Biochemist: The target is YwlE_1 from Alphaproteobacteria: MRVLFVCTANKLRSPTAEDLFKDFGGLDVLSAGTDTEAPRPLTKELVASADLIFAMEAHHRERIRKKYKQRPADNRIITLHIPDEYERDDPELVALLKARAEPRLHDLCATG

The starting antibody Fv, numbered sequentially along each chain (heavy, HC; light, LC), is: VH: QVQLVQSGAEVKKPGSSVKVSCKASGGTFREHLISWVRQAPGQGLEWMGGIIAGRGRINYAQKFQGRVTITADESTSTAYMELSSLRSEDTAVYYCARGHRPDSSDGDYGVWGQGTMVTVSS VL: QSVLTQPPSVSGAPGQRVTISCTGGNSNINPNKDVHWYQQLPGAAPKLLIYGNNKRPSGVPDRFSGSQSGTSASLAITGLQADDEADYYCQSFQRRRREIFFGGGTQLTVL

Folding the sequences together gives this model.
């Protein structure tokens, strides 16, 4: 099963999440950015292949829903509400990711 | 072709306030960082604060916290900066600037206003 | 007392290469942070010269380039021209403070 973390630049929030959860329960964890100049730009192929998408902010989720026809169901595109205020691997960011994303990853693995 | 046009020069007395406007045209407004940067005569650039209007995101430089208020009107694509309790050292050119990338707080100011001279003298 | 430190001045002859450094603490410049550069001609507003460490906006000639290594960034100007005589500023964003910082500025003189 593939889990995709999405922020704007794909330099700070989403790569922190990817590294944090890459070994979680045998999941395929990736990160991408909505910025076309991101290290991994969001593509229709990435969106279509994801079983679960975590958007850092609501506008990331809305962009996914407006731009990509082949995508997970709306209840599988989850907004974490993590603002662009954290450096890479910031302990506060890690704590937020664990609090807001990890429960959903456990649910995904339990039903899987 | 985005342009930023600022309000005209101001002469103010110490203790008063000034409000400078910055009207954006030729591009999107609500997703972009609009910041205020001042430059005293012969000095460098000093960031005062910025707003991403459509995200409700406002940040101020610590130095100006409590004296500066930055607002925006999405219907007119206009940002405002108000600086209170003016002193002679607030004499500067005040620029507005627009970040190149939507939803980014990083700066990368691709478009600058023409500047507004504010002179504070008794 | 800028958080980002630049040399106050640099000089070069026409056709030469000059570099302008921008040094900060790890909170301001590191491999995961973008540094941007601005040119300010006399009497003009600043102009974006380099963004994202090494990218040029449309209309900026390729004799301007940027790089970043460790806690330092650098602007290089090759083929120096009289019209390059200006002030140059680096800029970064510190997320913990939610503040943008400009360097103190570097005055480039073309001799």

Structural biologist: All structures and outcomes here are computed predictions, untested by experiment.

Biochemist: Would HC R101Y/D103E with LC N32S outcompete the starting template?

Structural biologist: No, it is predicted to lose. HC Arg101 normally pairs with target Asp35, and HC Asp103 hydrogen-bonds to target His59. Losing arginine's charge may matter, but the mutant cannot be placed reliably.

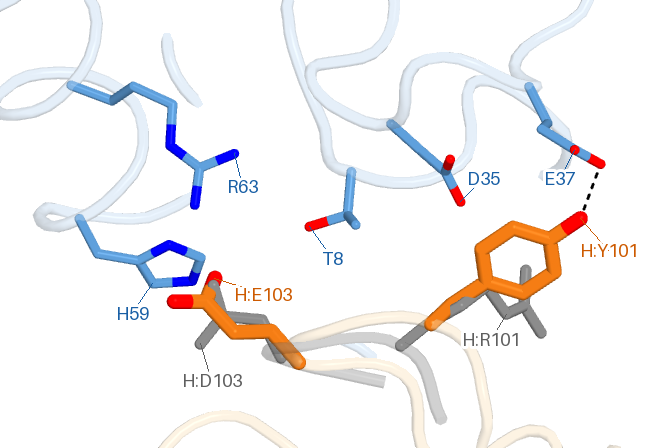
HC R101Y/D103E near target Thr8, Asp35, Glu37, His59 and Arg63, with old side chains gray, new ones orange and target residues blue. Each close-up shows one of several predicted models, with close polar atoms joined by dashes; the text counts only contacts that most of the models share.

Biochemist: Does HC R55L with LC R98K improve binding, or is it a liability?

Structural biologist: It improves predicted binding and becomes the template. Like the arginines they replace, HC Leu55 rests against target His59 and LC Lys98 salt-bridges target Glu85, so the contacts don't explain the gain.

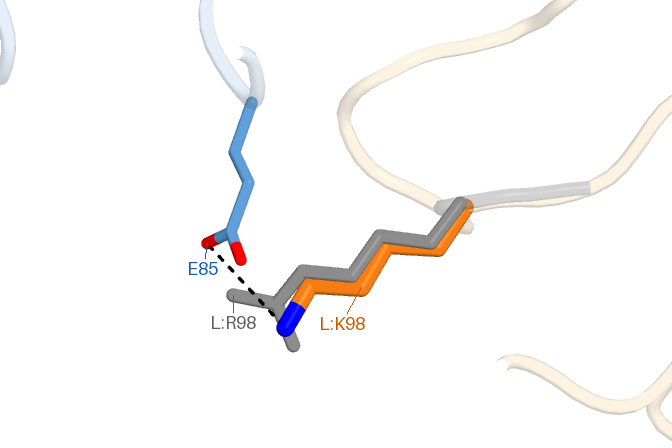
LC R98K beside target Glu85.

Biochemist: After HC R57S/R101M with LC Y51S, does the antibody attach better?

Structural biologist: No, it is predicted to attach far less well, with no dependable pose. The arginines that paired with target Glu57 and Asp35 are gone, as is tyrosine's hydrogen bond to Glu37, probably leaving those carboxylates short of partners.

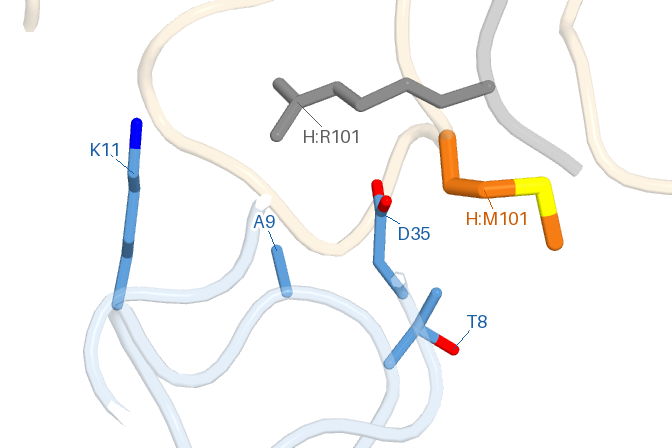
HC R101M near target Thr8, Ala9, Lys11 and Asp35.

Biochemist: Does HC H100K with LC R96H disrupt association?

Structural biologist: No, modelled association is essentially unaffected. HC His100 only grazed target Glu37, and lysine finds no lasting partner. LC His96 gives up salt bridges to target Asp90 and Glu92, suggesting they are dispensable here.

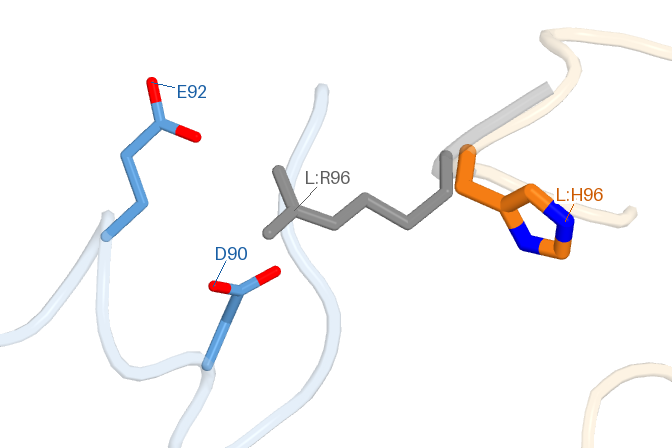
LC R96H near target Asp90 and Glu92.

Biochemist: Does HC R57G/S105G make the antibody less effective?

Structural biologist: Yes, far less in the prediction, and its placement is uncertain. HC Ser105 only brushed target Asp84, so I suspect the loss of HC Arg57's bridge to target Glu57, or loops loosened by glycine.

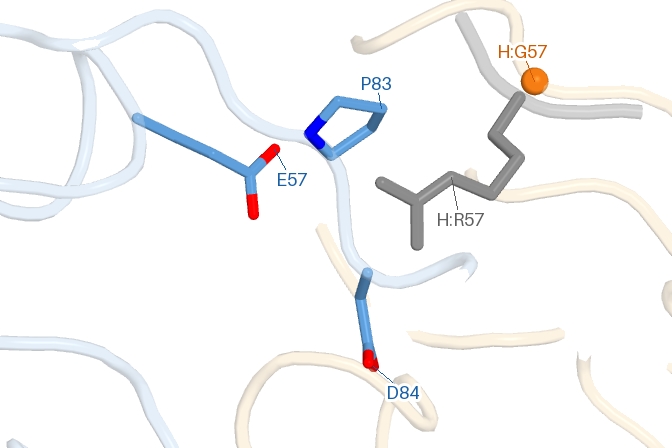
HC R57G, laid onto the template's pose, near target Glu57, Pro83 and Asp84.

Biochemist: What is the binding consequence of LC N32F/K33S/Y51R?

Structural biologist: Greatly enhanced predicted binding, making this the template. LC Phe32 packs against target Leu12 as well as Arg88, and LC Arg51 turns a hydrogen bond to target Glu37 into a salt bridge. LC Ser33 loses lysine's bridge to target Glu87, which now hydrogen-bonds to LC Asn30. Nonpolar packing and charge pairing may both contribute.

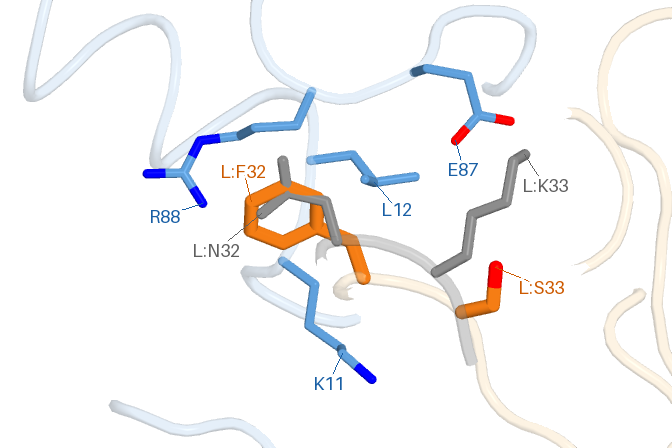
LC N32F/K33S near target Lys11, Leu12, Glu87 and Arg88.

Biochemist: Would LC F32S/R51Y outcompete this template?

Structural biologist: No, it is expected to lose. The small serine only skims target Leu12 and Arg88, and tyrosine offers Glu37 a hydrogen bond without a countercharge. Either could account for the drop.

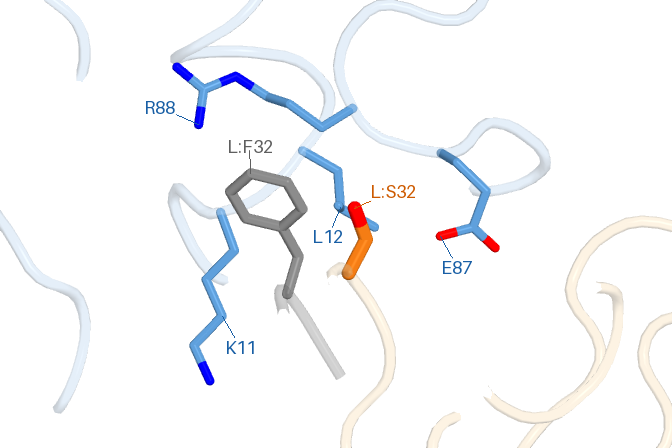
LC F32S near target Lys11, Leu12, Glu87 and Arg88.

Biochemist: Is LC P57H/I100L an improvement or a liability?

Structural biologist: Neither; it is predicted to be neutral, and the template stays. Neither position engages the target before or after, although LC Asn30 loses its bond to target Glu87 and LC Phe32 its packing on target Leu12.

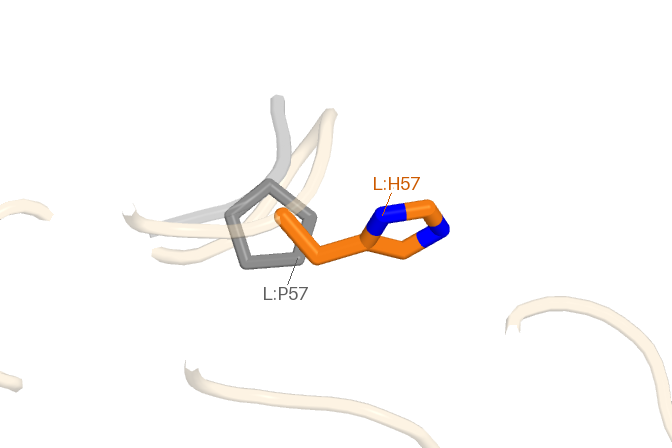
LC P57H, with no target residue close enough to draw.

Biochemist: Does the antibody attach better after LC N30Y/F32K/S33D?

Structural biologist: No, modelled attachment is far poorer. LC Tyr30 touches target Glu87 without the hydrogen bond, and LC Lys32 keeps target Arg88 but loses Leu12. LC Asp33 puts negative charge beside target Glu87, probably repelling it.

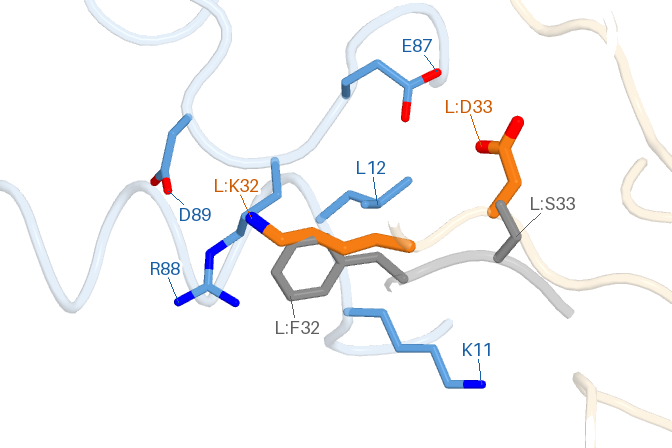
LC F32K/S33D near target Lys11, Leu12, Glu87, Arg88 and Asp89.

Biochemist: Does HC H100D with LC N28L/P57H disrupt association?

Structural biologist: No, predicted association is about the same, and the template stays. HC His100's hydrogen bond to target Glu37 disappears at no apparent cost, and neither LC position makes lasting contact.

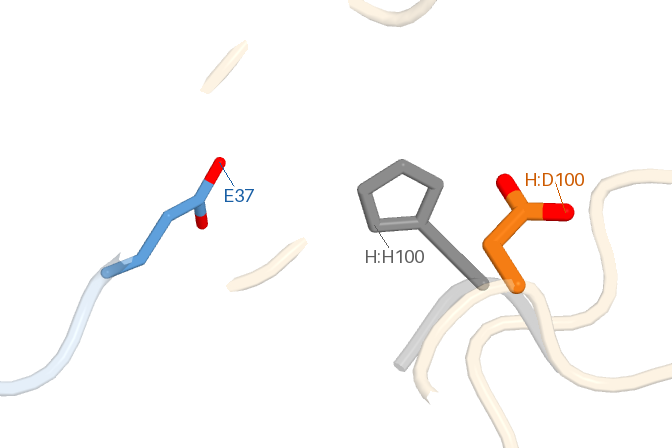
HC H100D near target Glu37.

Biochemist: Does LC N30Q/F32I/R96Y render the antibody less effective?

Structural biologist: Yes, it is predicted to be far less effective. Glutamine loses the hydrogen bond to target Glu87, isoleucine the packing against Leu12 and Arg88, and tyrosine the bridge to Asp90. Hydrophobicity alone may not suffice at LC position 32.

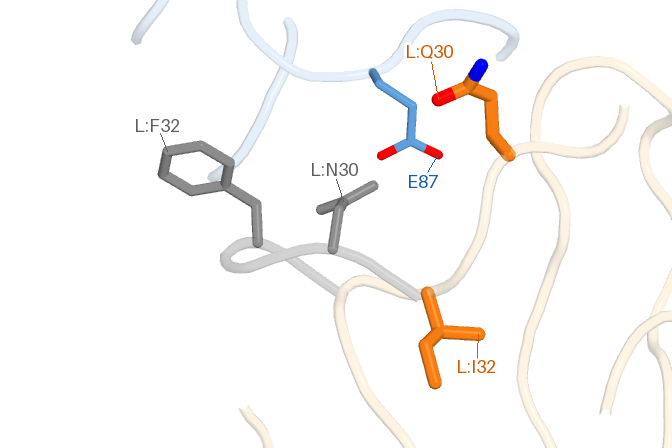
LC N30Q/F32I near target Glu87, with the template laid onto the mutant's pose.

Biochemist: How would you summarise HC E31D/H100D with LC I100L?

Structural biologist: Enhanced predicted binding, so it becomes the template. None of the new side chains holds a target contact, and HC His100's hydrogen bond goes. However, HC Arg101 gains packing against target Glu37, and LC Arg95 against target Asp84 and Tyr86. The benefit looks indirect, and no single mutation can be credited.

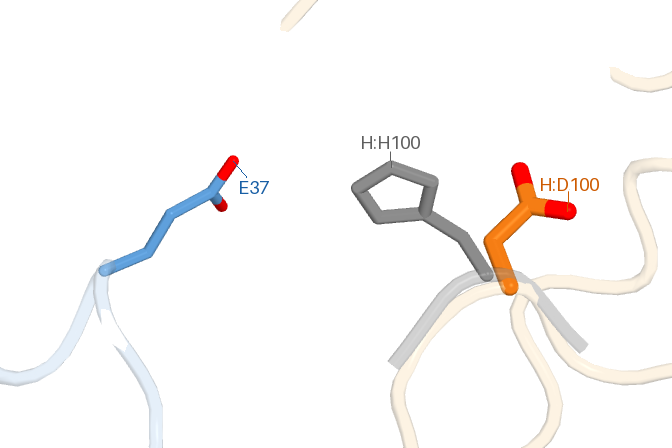
HC H100D near target Glu37.

Biochemist: Would HC P102Q/D103Q with LC R51L outcompete that template?

Structural biologist: No, it is predicted to lose heavily. HC Gln102 remains peripheral, while HC Gln103 reduces a salt bridge with target Arg63 to a hydrogen bond. Target Glu37 loses its bridges to both LC Arg51 and HC Arg101. Neutral side chains seem poor substitutes here.

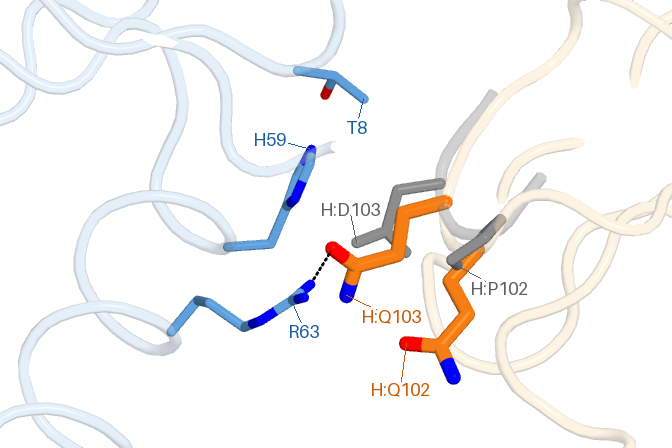
HC P102Q/D103Q near target Thr8, His59 and Arg63.

Biochemist: Does HC L55P/D103V with LC R95K help, or is it a liability?

Structural biologist: It is a large predicted liability, with no trustworthy pose. Valine cannot pair with target Arg63, proline may distort the loop facing His59, and lysine may not reproduce LC Arg95's fit against target Leu12 and Asp84 through Glu87.

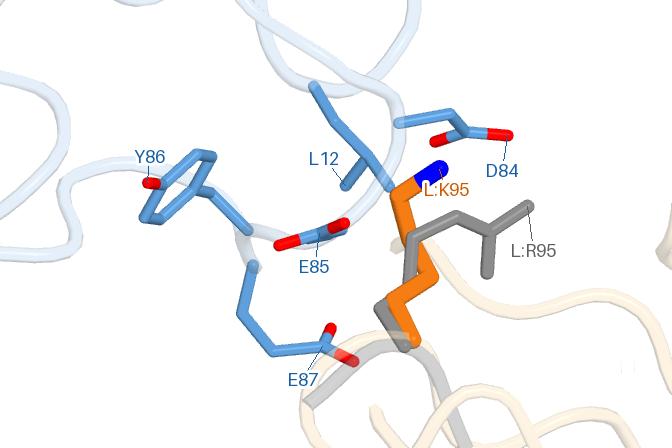
LC R95K, laid onto the template's pose, near target Leu12 and Asp84 through Glu87.

Biochemist: After HC L55R with LC R51Y, does the antibody attach better?

Structural biologist: No, far less well in the model. HC Arg55 still lies against target His59, but LC Tyr51 only hydrogen-bonds to target Glu37, which also loses HC Arg101. That again suggests Glu37 favors positive partners, though neither reversion is isolated.

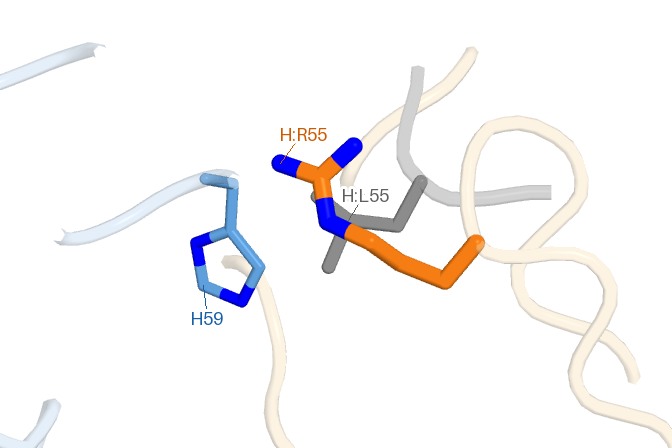
HC L55R beside target His59.

Biochemist: Does HC R101H with LC S27Y/R95Y disrupt association?

Structural biologist: Yes, predicted association is severely disrupted, leaving no reliable placement. LC Ser27 scarcely reached target Glu87, so the likelier cause is removing the arginines that bridged target Asp35, Glu37 and Asp84.

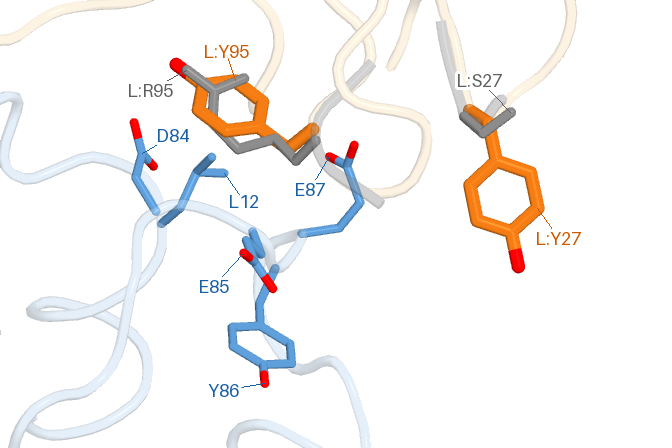
LC S27Y/R95Y near target Leu12 and Asp84 through Glu87.

Biochemist: Does HC D103S with LC F32Y/D34E make binding less effective?

Structural biologist: Yes, predicted binding is far weaker. LC Tyr32 preserves the packing against target Leu12 and Arg88, and LC Glu34 the bridge to target Lys11. HC Ser103 hydrogen-bonds to target His59 but loses the Arg63 bridge, and HC Arg101 releases target Glu37. Those lost charge pairs may be responsible.

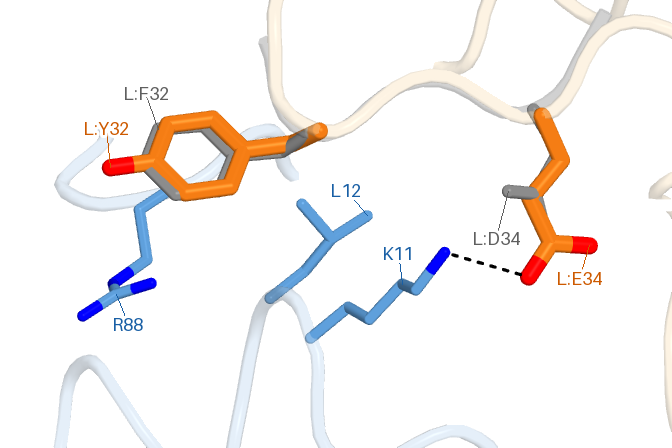
LC F32Y/D34E near target Lys11, Leu12 and Arg88.

Biochemist: Which design comes out best?

Structural biologist: The one carrying HC E31D/R55L/H100D and LC N32F/K33S/Y51R/R98K/I100L. It is predicted to bind far better than the starting antibody, with moderate confidence in its interface: VH: QVQLVQSGAEVKKPGSSVKVSCKASGGTFRDHLISWVRQAPGQGLEWMGGIIAGLGRINYAQKFQGRVTITADESTSTAYMELSSLRSEDTAVYYCARGDRPDSSDGDYGVWGQGTMVTVSS VL: QSVLTQPPSVSGAPGQRVTISCTGGNSNINPFSDVHWYQQLPGAAPKLLIRGNNKRPSGVPDRFSGSQSGTSASLAITGLQADDEADYYCQSFQRRRKELFFGGGTQLTVL

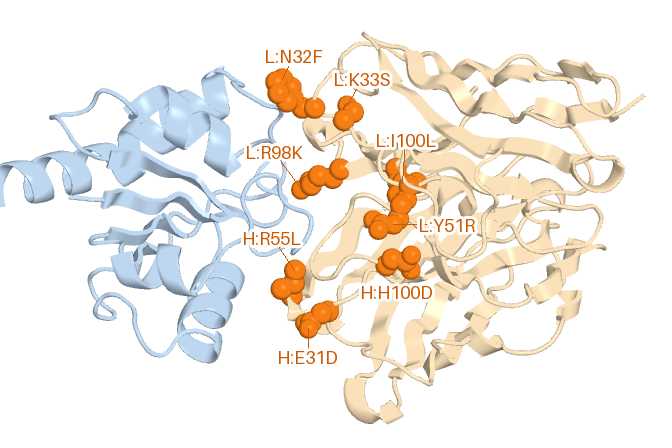
The final complex, with the target pale blue, the antibody pale orange and side chains that differ from the start as orange spheres.

Biochemist: What does this target want from a binder?

Structural biologist: The predictions favor positive side chains facing its acidic patches: HC Arg57 at target Glu57, HC Arg101 at target Asp35 and Glu37, LC Arg51 and LC Lys55 at target Glu37, LC Arg95 at target Asp84, and LC Lys98 at target Glu85. Conversely, HC Asp103 and LC Asp34 complement target Arg63 and Lys11.

They also favor an aromatic ring at LC position 32 against target Leu12 and Arg88, with HC Leu55 on target His59 and LC Asn30 hydrogen-bonding to target Glu87. Because the mutations come in groups, these individual preferences remain inferences. Avoid neutralizing HC Arg57, HC Arg101, HC Asp103 or LC Arg51, replacing LC Arg95, or putting an acid beside target Glu87.